User: What is the target?

Advisor: It is a protein from the Veneridae clams, C-type lectin domain family 10 member A-like, possibly just one domain of it.

User: The binder is a 67-residue minibinder.

The target sequence is MLVYSRAMWKIYFIFCILWLHTDQIESCQDGWVSHDTRCYHFSHDEESLPVAALVCQNMGGELAEIETAEENVFLINKVKILQNYFWIGLTDIQEEGIWRWYSSKRLLTTTGFSSWAPGRPDNIGGKENCCQIRSDGLWGDDQCHVFKFYICEKPLGNTEIIG

The starting binder is MVASPALRRAIRRAFRRERRRFERNGGSGREAYVRLGRSLRNVLETEFGITDPSEIDRLQLIAFSSQ

Computed backbone of the complex, before any changes:
């Protein structure tokens, strides 16, 4: 019995080692969509932007930051199919009228790409400090505590096995 | 009005207490963190008397920011 147990554990140990080595194949986890070098999660629930930010962080990512037109086209194509309003990680909470990406801290003017709807941001009453992608694919500002769907993103390096 | 450093420190202490409580009670995963985030908004209202939704939003986002 003891000899058989040791032989089975060695075989099992070899399987465990092989299993660990295959964990390095890059893909997005279930429920996330790959695009370029990133994974994106379009939420199925609605939250305030601060809670959404906390949830994205718990999932290993951040609220989406859109730095290029190509990234924007990918995201808005999904948003238009889903027909919902989605928070992204752009706010002016630190200084009114100065929009900044929440995770990277970079100014919107420095990253250079934006896709505001006509007349936006209008910041009615100084209370619309958070940015959404509207169901038509354009960006709008809204009050951060309003419940909306949200988009998380993270690097394509935290991966499921491709098999 | 920008919250004082002392107020921000007190808020962070209260948030750490609440996070530890949630985690001790088995809190993990997305749904638990939704509940935690909503509870932290309630802490600002009940323990600090902060009821303006826009100020609550700002204080939460500042507290959750990686600095």
């Amino acid at each position: 019995m003891l000899v058989y147990s040791r032989a089975m554990w060695k075989i099992y140990f070899i399987f465990c080692i092989l299993w660990l080595h295959t964990d390095q194949i890059e893909s997005c986890q279930d429920g996330w969509v790959s695009h370029d070098t990133r994974c994106y999660h379009f939420s199925h629930d609605e939250e305030s932007l601060p809670v959404a930010a906390l949830v994205c962080q718990n999932m290993g990512g951040e609220l989406a930051e859109i730095e290029t037109a190509e990234e924007n086209v990918f995201l808005i194509n999904k948003v238009k199919i889903l027909q919902n309003y989605f928070w992204i990680g752009l706010t002016d909470i630190q200084e009114e009228g100065i929009w900044r990406w929440y995770s990277s801290k970079r100014l919107l003017t420095t990253t250079g790409f934006s896709s505001w709807a006509p007349g936006r941001p209008d910041n009615i009453g100084g209370k619309e400090n958070c940015c959404q992608i509207r169901s038509d694919g354009l960006w709008g500002d809204d009050q951060c505590h309003v419940f909306k769907f949200y988009i998380c993103e993270k690097p394509l390096g935290n991966t499921e096995i491709i098999g | 009005m920008v919250a004082s450093p002392a107020l921000r420190r007190a808020i962070r202490r209260a948030f750490r207490r609440e996070r530890r409580r949630f985690e001790r009670n088995g809190g993990s995963g997305r749904e638990a963190y939704v509940r935690l985030g909503r509870s932290l908004r309630n802490v600002l209202e009940t323990e600090f008397g902060i009821t303006d939704p826009s100020e609550i939003d700002r204080l939460q986002l500042i507290a959750f920011s990686s600095q």

Where do they meet?

Advisor: The site includes a target helix bearing Pro50, Val51, Leu54 and Met59, flanked by loops carrying Glu47, Ile93, Tyr102, Lys105 and His145. The binder engages it mainly with its second and third helices. Every structure and outcome here comes from computation, not from experiment.

User: The first mutant changes binder Gln60 to Arg, Phe64 to Tyr and Ser65 to Ala. In the third helix, Gln60 touches target Pro50, and Phe64 touches Pro50, Leu54 and Gln57. Ser65, in the tail, hydrogen-bonds to target Tyr102 and Lys105. What happens?

Advisor: Predicted affinity falls sharply, and the model cannot place the binder reliably. Added charge and bulk may suit the nonpolar Pro50 patch poorly, but no single replacement can be blamed.

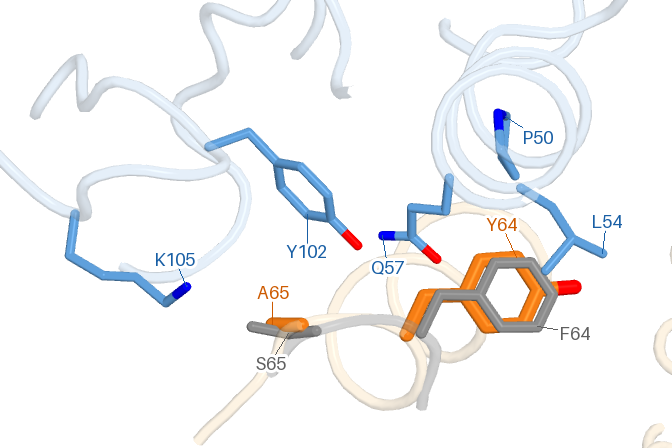
Phe64 to Tyr and Ser65 to Ala near target Pro50, Leu54 and Tyr102, with old side chains gray, new ones orange and target residues blue. Throughout, dashed lines are the polar contacts of just the one model drawn; the text counts only contacts that most of the models share.

User: What about Arg30 to Ala, Tyr33 to Ala and Ser65 to Phe? In the second helix, Arg30 lies against target Val55 and Met59, and Tyr33 against Leu54 and Asn58.

Advisor: Predicted affinity is much lower. Both alanines keep some contact, and Phe65 meets target Gln94 and Tyr102, but the binder's backbone hydrogen bonds to target Tyr102 and Gln57 from positions 61 and 64 disappear. The third helix may sit less well.

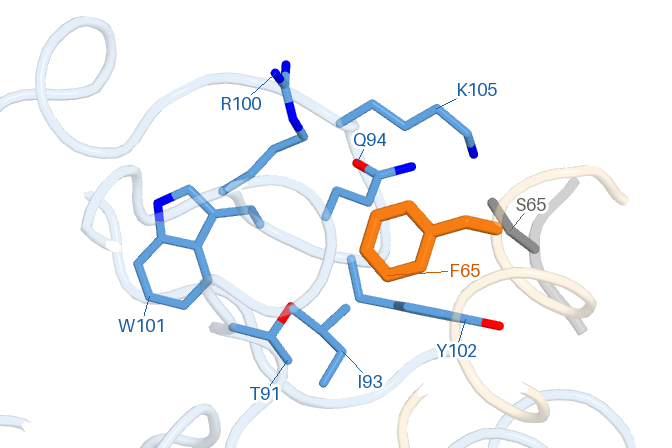
Ser65 to Phe beside target Gln94, Tyr102 and Lys105.

User: Next come Val34 to Ala and Asp57 to Ser. Val34 touches target Glu47. Asp57, in the third helix, touches target Pro50 and Cys144 and hydrogen-bonds to His145.

Advisor: The pair is predicted to be very damaging. Ala34 only grazes the target, Ser57 makes no hydrogen bonds to it, and binder Arg38 loses its salt bridge to target Glu47. These combined losses may explain the drop.

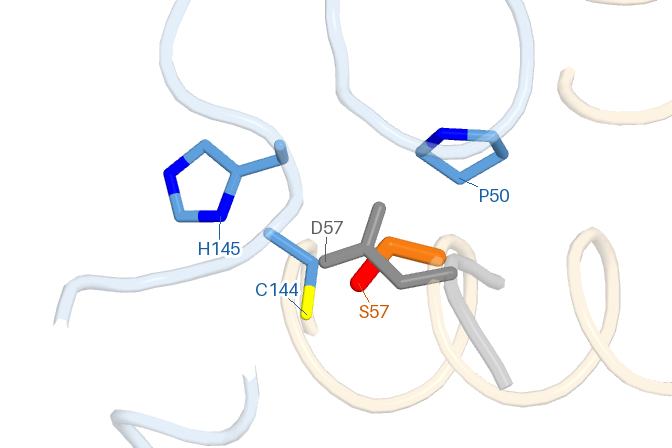
Asp57 to Ser near target Pro50, Cys144 and His145.

User: And Gly29 to Gln with Gln60 to Val? Gly29, in a loop, just brushes target Asn58, while Gln60 rests on Pro50.

Advisor: Predicted affinity drops steeply, with no dependable binding pose. The loop may need glycine's flexibility, or branched valine may suit the helix poorly.

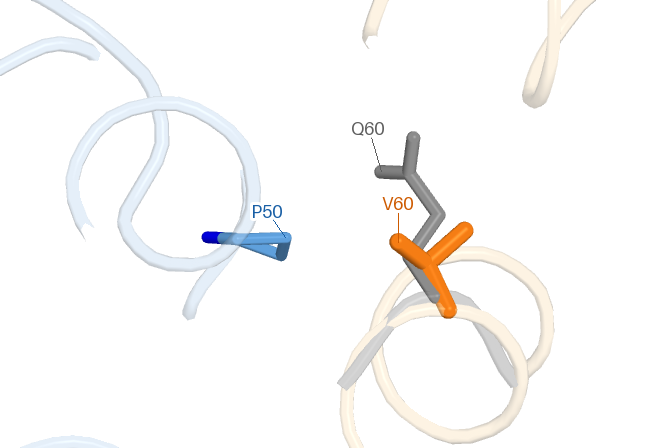
Gln60 to Val beside target Pro50.

User: How about Arg30 to Pro and Ser65 to Glu, replacing the contacts with target Val55 and Met59 and the bonds to Tyr102 and Lys105?

Advisor: Predicted affinity rises, and this mutant becomes the parent. Pro30 touches target Met59, and Glu65 lies against Tyr102, keeping the backbone hydrogen bond. Binder Phe15 now reaches target Leu54, and Val34 reaches Val51. Proline may steady the start of the second helix, though the two replacements share the credit.

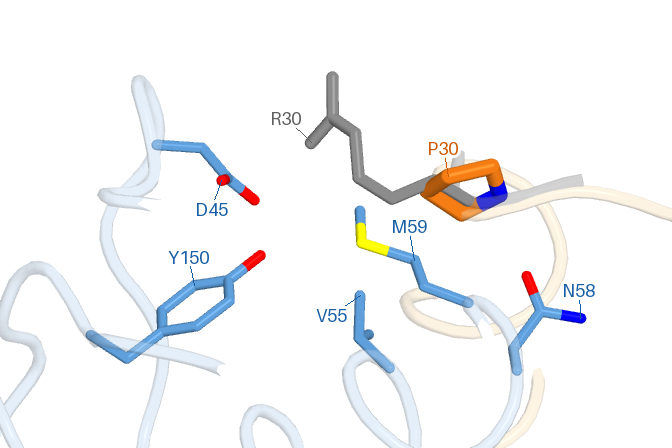
Arg30 to Pro near target Val55, Asn58 and Met59.

User: From that parent, consider Leu36 to Ser, Arg38 to Lys and Asp57 to Trp. In the second helix, Leu36 touches target Leu54, while Arg38 pairs with Glu47 and touches Phe147. Asp57 bonds to target His145.

Advisor: Predicted affinity is far lower, and the binder's placement becomes uncertain. Lysine keeps the charge, but serine gives up nonpolar surface and tryptophan may crowd the His145 loop.

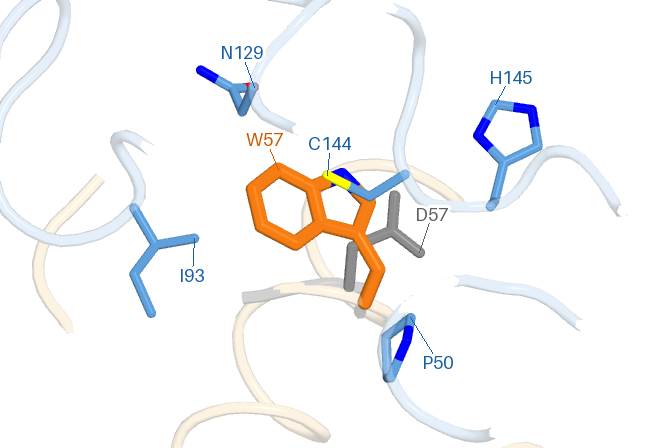
Asp57 to Trp near target Pro50, Cys144 and His145.

User: What of Asp57 to Ser with Arg58 to Tyr? Asp57 holds target Cys144 and His145, and its neighbor Arg58 lies on Ile93.

Advisor: This is predicted to be tolerated, with little change, and the parent stays. Ser57 keeps a hydrogen bond to the backbone of target His145, and Tyr58 covers Ile93. Neither charge seems essential here.

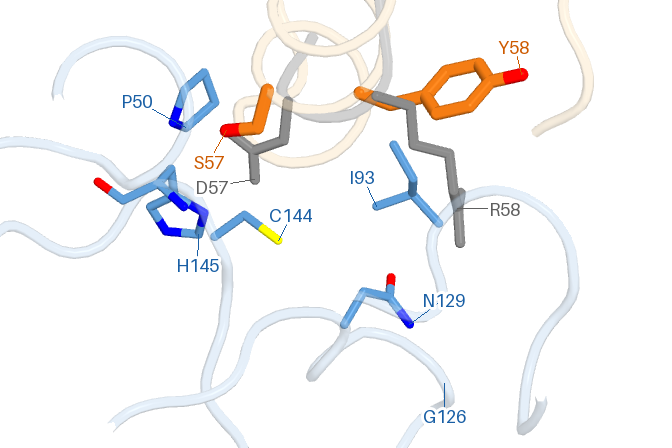
Asp57 to Ser and Arg58 to Tyr near target Ile93, Cys144 and His145.

User: Another mutant has Pro30 to Ala and Phe64 to Trp. Pro30 touches target Met59, and Phe64 sits on Pro50 and Leu54, with a backbone bond to Gln57.

Advisor: Predicted affinity falls a long way. Ala30 scarcely reaches the target. Trp64 still touches target Leu54 and bonds to the Pro50 backbone, but loses the Pro50 packing and the Gln57 bond. A poorer ring fit or the missing proline could be responsible.

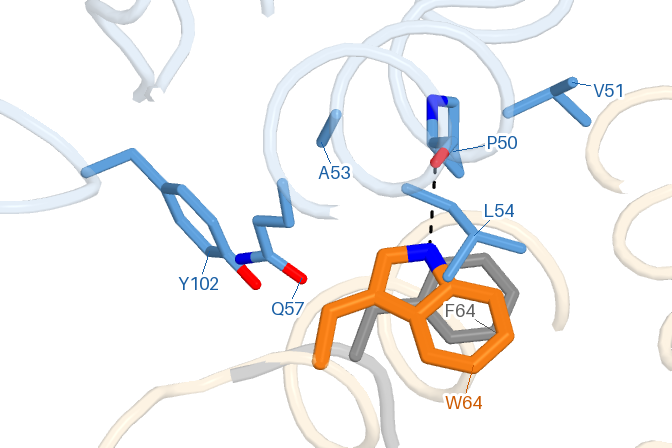
Phe64 to Trp near target Pro50, Leu54 and Gln57.

User: What follows from Leu36 to Met and Arg38 to Ser, given their contacts with target Leu54 and with Glu47 and Phe147, respectively?

Advisor: Predicted affinity is much lower. Ser38 has no lasting contact, Met36 only skims target Leu54, and binder Phe15 leaves it too. Losing both the salt bridge and nonpolar cover is a likely cause.

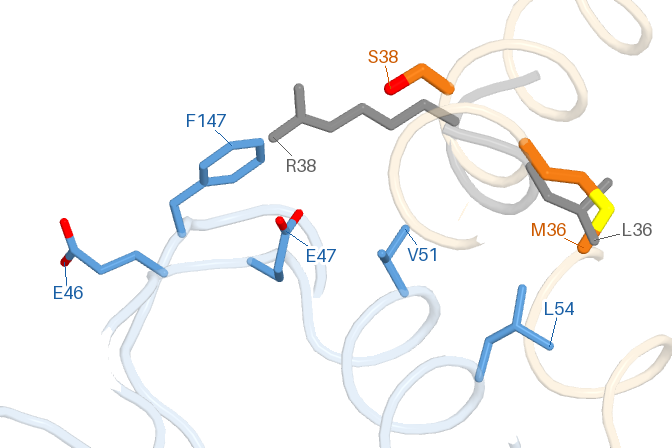
Arg38 to Ser and Leu36 to Met near target Glu47, Leu54 and Phe147.

User: And Phe15 to Leu, Arg38 to Asn and Arg41 to Ser? Phe15, in the first helix, touches target Leu54, Arg38 pairs with Glu47, and Arg41 grazes His145.

Advisor: The combination is predicted to be severely damaging. None of the new residues holds a steady target contact, and binder Leu36 also leaves target Leu54. The shorter side chains probably cannot span the gap.

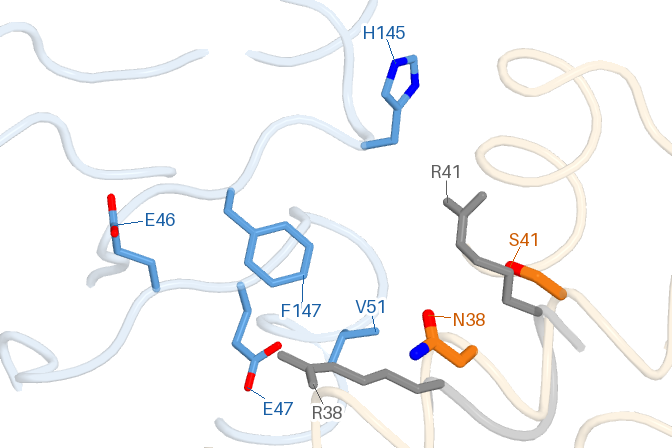
Arg38 to Asn and Arg41 to Ser near target Glu47, His145 and Phe147.

User: Suppose Tyr33 to Ala accompanies Asp57 to Ser and Arg58 to Tyr. The old residues touch target Leu54 and Asn58, Cys144 and His145, and Ile93, in that order.

Advisor: Predicted affinity is lower. Ala33 still touches the target helix and Tyr58 meets Ile93, but Ser57 makes no hydrogen bond, and the Arg38 salt bridge and Phe15 contact vanish. Since the other two replacements are tolerated together, the loss points to Ala33 in this setting, perhaps through a shifted second helix.

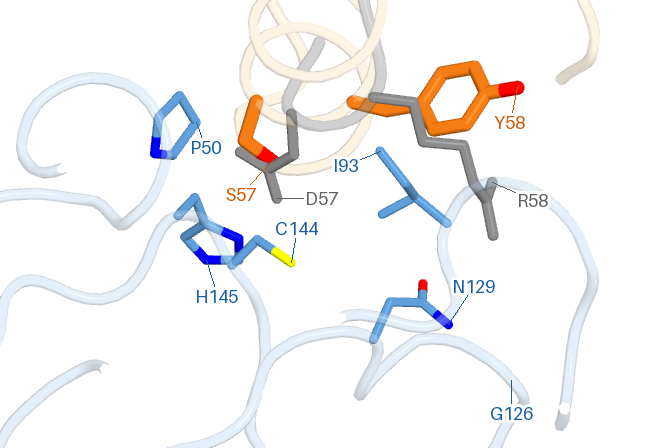
Asp57 to Ser and Arg58 to Tyr beside target Pro50, Ile93 and His145.

User: What about Tyr33 to Ser, Leu61 to Glu and Glu65 to Val? Tyr33 touches target Leu54 and Asn58, and Glu65 touches Tyr102. Leu61, in the third helix, nestles among target Leu49, Pro50, Ile93 and Tyr102.

Advisor: Predicted affinity plunges, and no convincing pose emerges. Burying a charge in that nonpolar pocket is plausibly costly, although the other replacements may contribute.

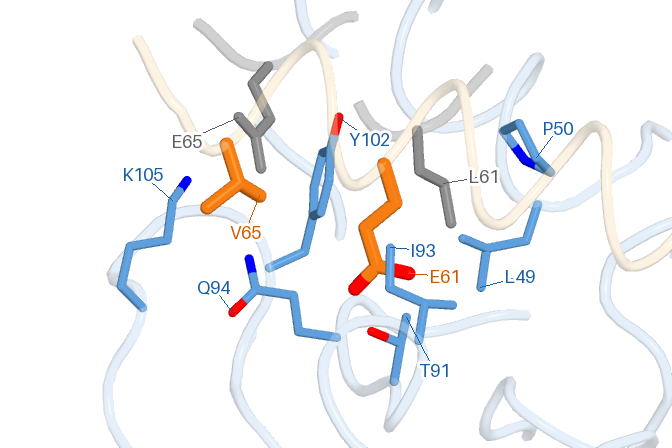
Leu61 to Glu and Glu65 to Val, overlaid on the parent's pose near target Leu49, Ile93 and Tyr102.

User: And Pro30 to Ala, Asp57 to Ala and Leu61 to Arg? These residues meet target Met59, His145 and the Leu49 pocket, respectively.

Advisor: Predicted affinity is far lower, with no reliable pose. The pocket may reject either charge, but this mutant also removes the proline and the Asp57 side chain's hydrogen bonding.

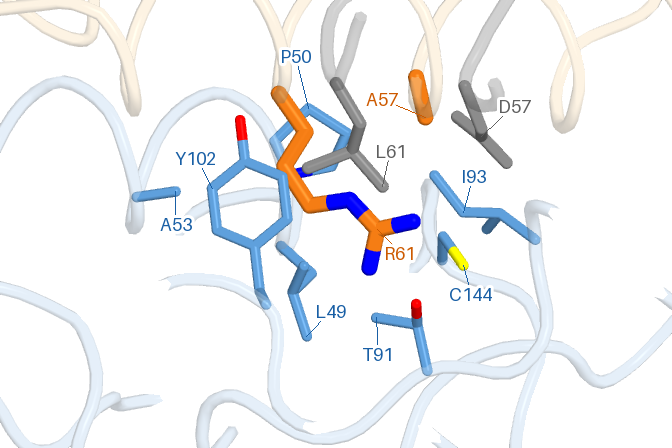
Leu61 to Arg and Asp57 to Ala, overlaid on the parent's pose near target Leu49, Tyr102 and Cys144.

User: How do Val34 to Ala, Ser54 to Thr and Arg58 to Tyr fare? Val34 touches target Glu47 and Val51, Ser54 in the third helix grazes Lys127 and His145, and Arg58 lies on Ile93.

Advisor: They are predicted to be advantageous, and this mutant becomes the parent. Ala34 and Thr54 make only light contacts, while Tyr58 covers target Ile93 and Gln94. Binder Glu65 gains a salt bridge to target Lys105, and Met1 a backbone bond to Gln94. A closer fit along these loops may explain the gain, which belongs to the three together.

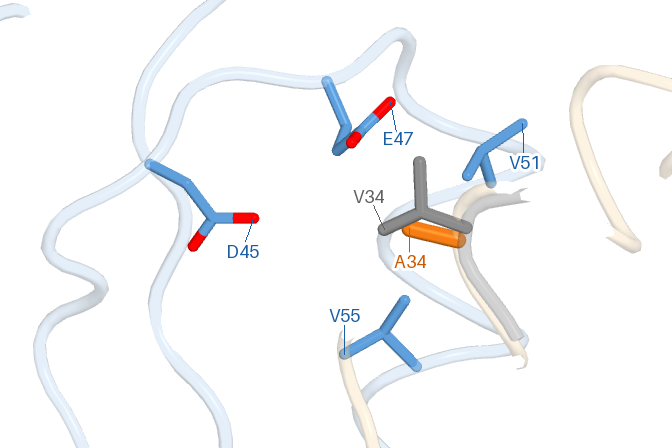
Val34 to Ala near target Glu47, Val51 and Val55.

User: Now take Ala34 to Trp, Asp57 to Trp and Phe64 to Trp. Ala34 brushes target Glu47, Val51 and Val55, Asp57 bonds to His145, and Phe64 covers Pro50 and Leu54.

Advisor: Predicted affinity falls drastically, leaving the pose unresolved. Three large rings probably overfill the interface.

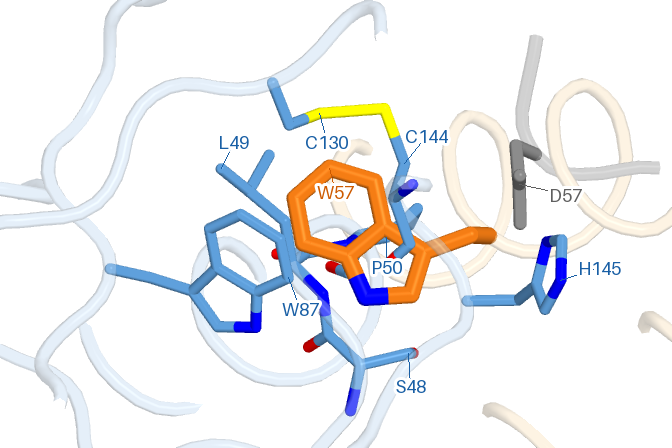
Asp57 to Trp, overlaid on the parent's pose near target Pro50, Cys144 and His145.

User: What about Arg12 to Ile, Tyr33 to Ala and Asp57 to Ser? Arg12, in the first helix, has no steady target contact. Tyr33 touches target Leu54 and Asn58, and Asp57 holds His145.

Advisor: Predicted affinity is about unchanged, so the parent stays. Ile12 remains clear of the target, Ala33 touches target Val55 and Asn58, and Ser57 makes only faint contact. Binder Leu36 returns to target Leu54 and Thr54 settles on Ile93, perhaps compensating. The cost of these smaller residues seems to depend on their surroundings.

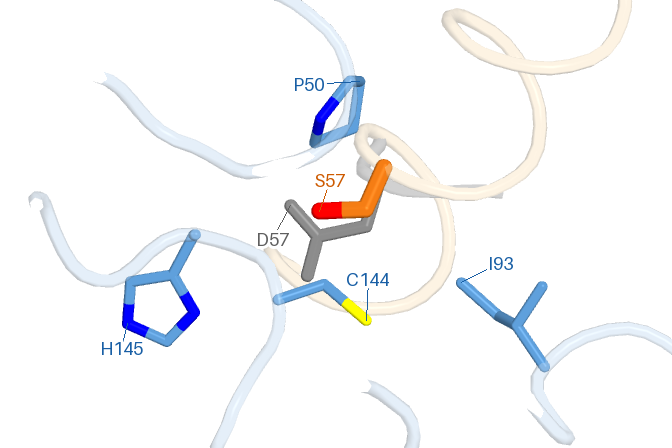
Asp57 to Ser near target Pro50, Ile93, Cys144 and His145.

User: Which design is best overall?

Advisor: The current parent, carrying Pro30, Ala34, Thr54, Tyr58 and Glu65. Its predicted affinity is far higher than the starting binder's, and its interface is confidently modelled.

Its sequence is MVASPALRRAIRRAFRRERRRFERNGGSGPEAYARLGRSLRNVLETEFGITDPTEIDYLQLIAFESQ

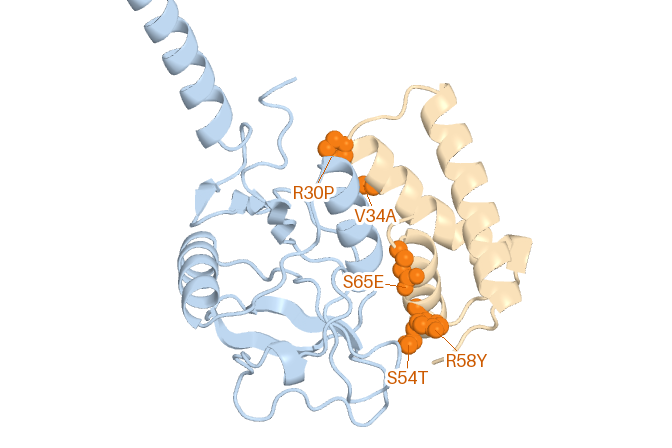
The whole final complex, with the target pale blue, the binder pale orange and side chains that differ from the start as orange spheres.

User: What does this target want from a binder?

Advisor: The predictions favor a nonpolar center, with binder Leu61 among target Leu49, Pro50, Ile93 and Tyr102, Phe64 on Pro50 and Leu54, and Gln60 against Pro50. At the edges, they favor binder Arg38 paired with target Glu47, Glu65 with Lys105, and Phe15 on Leu54. Pro30, small Ala34, Thr54 and aromatic Tyr58 do well in combination. Binder Tyr33 and Asp57 make useful contacts, but can shrink to alanine and serine in some settings.

The predictions argue against charge at binder position 61, tryptophan at 57, larger rings at 64, and replacing Arg38 or Gln60. Each of these appears only alongside other replacements, so its individual cost remains an inference.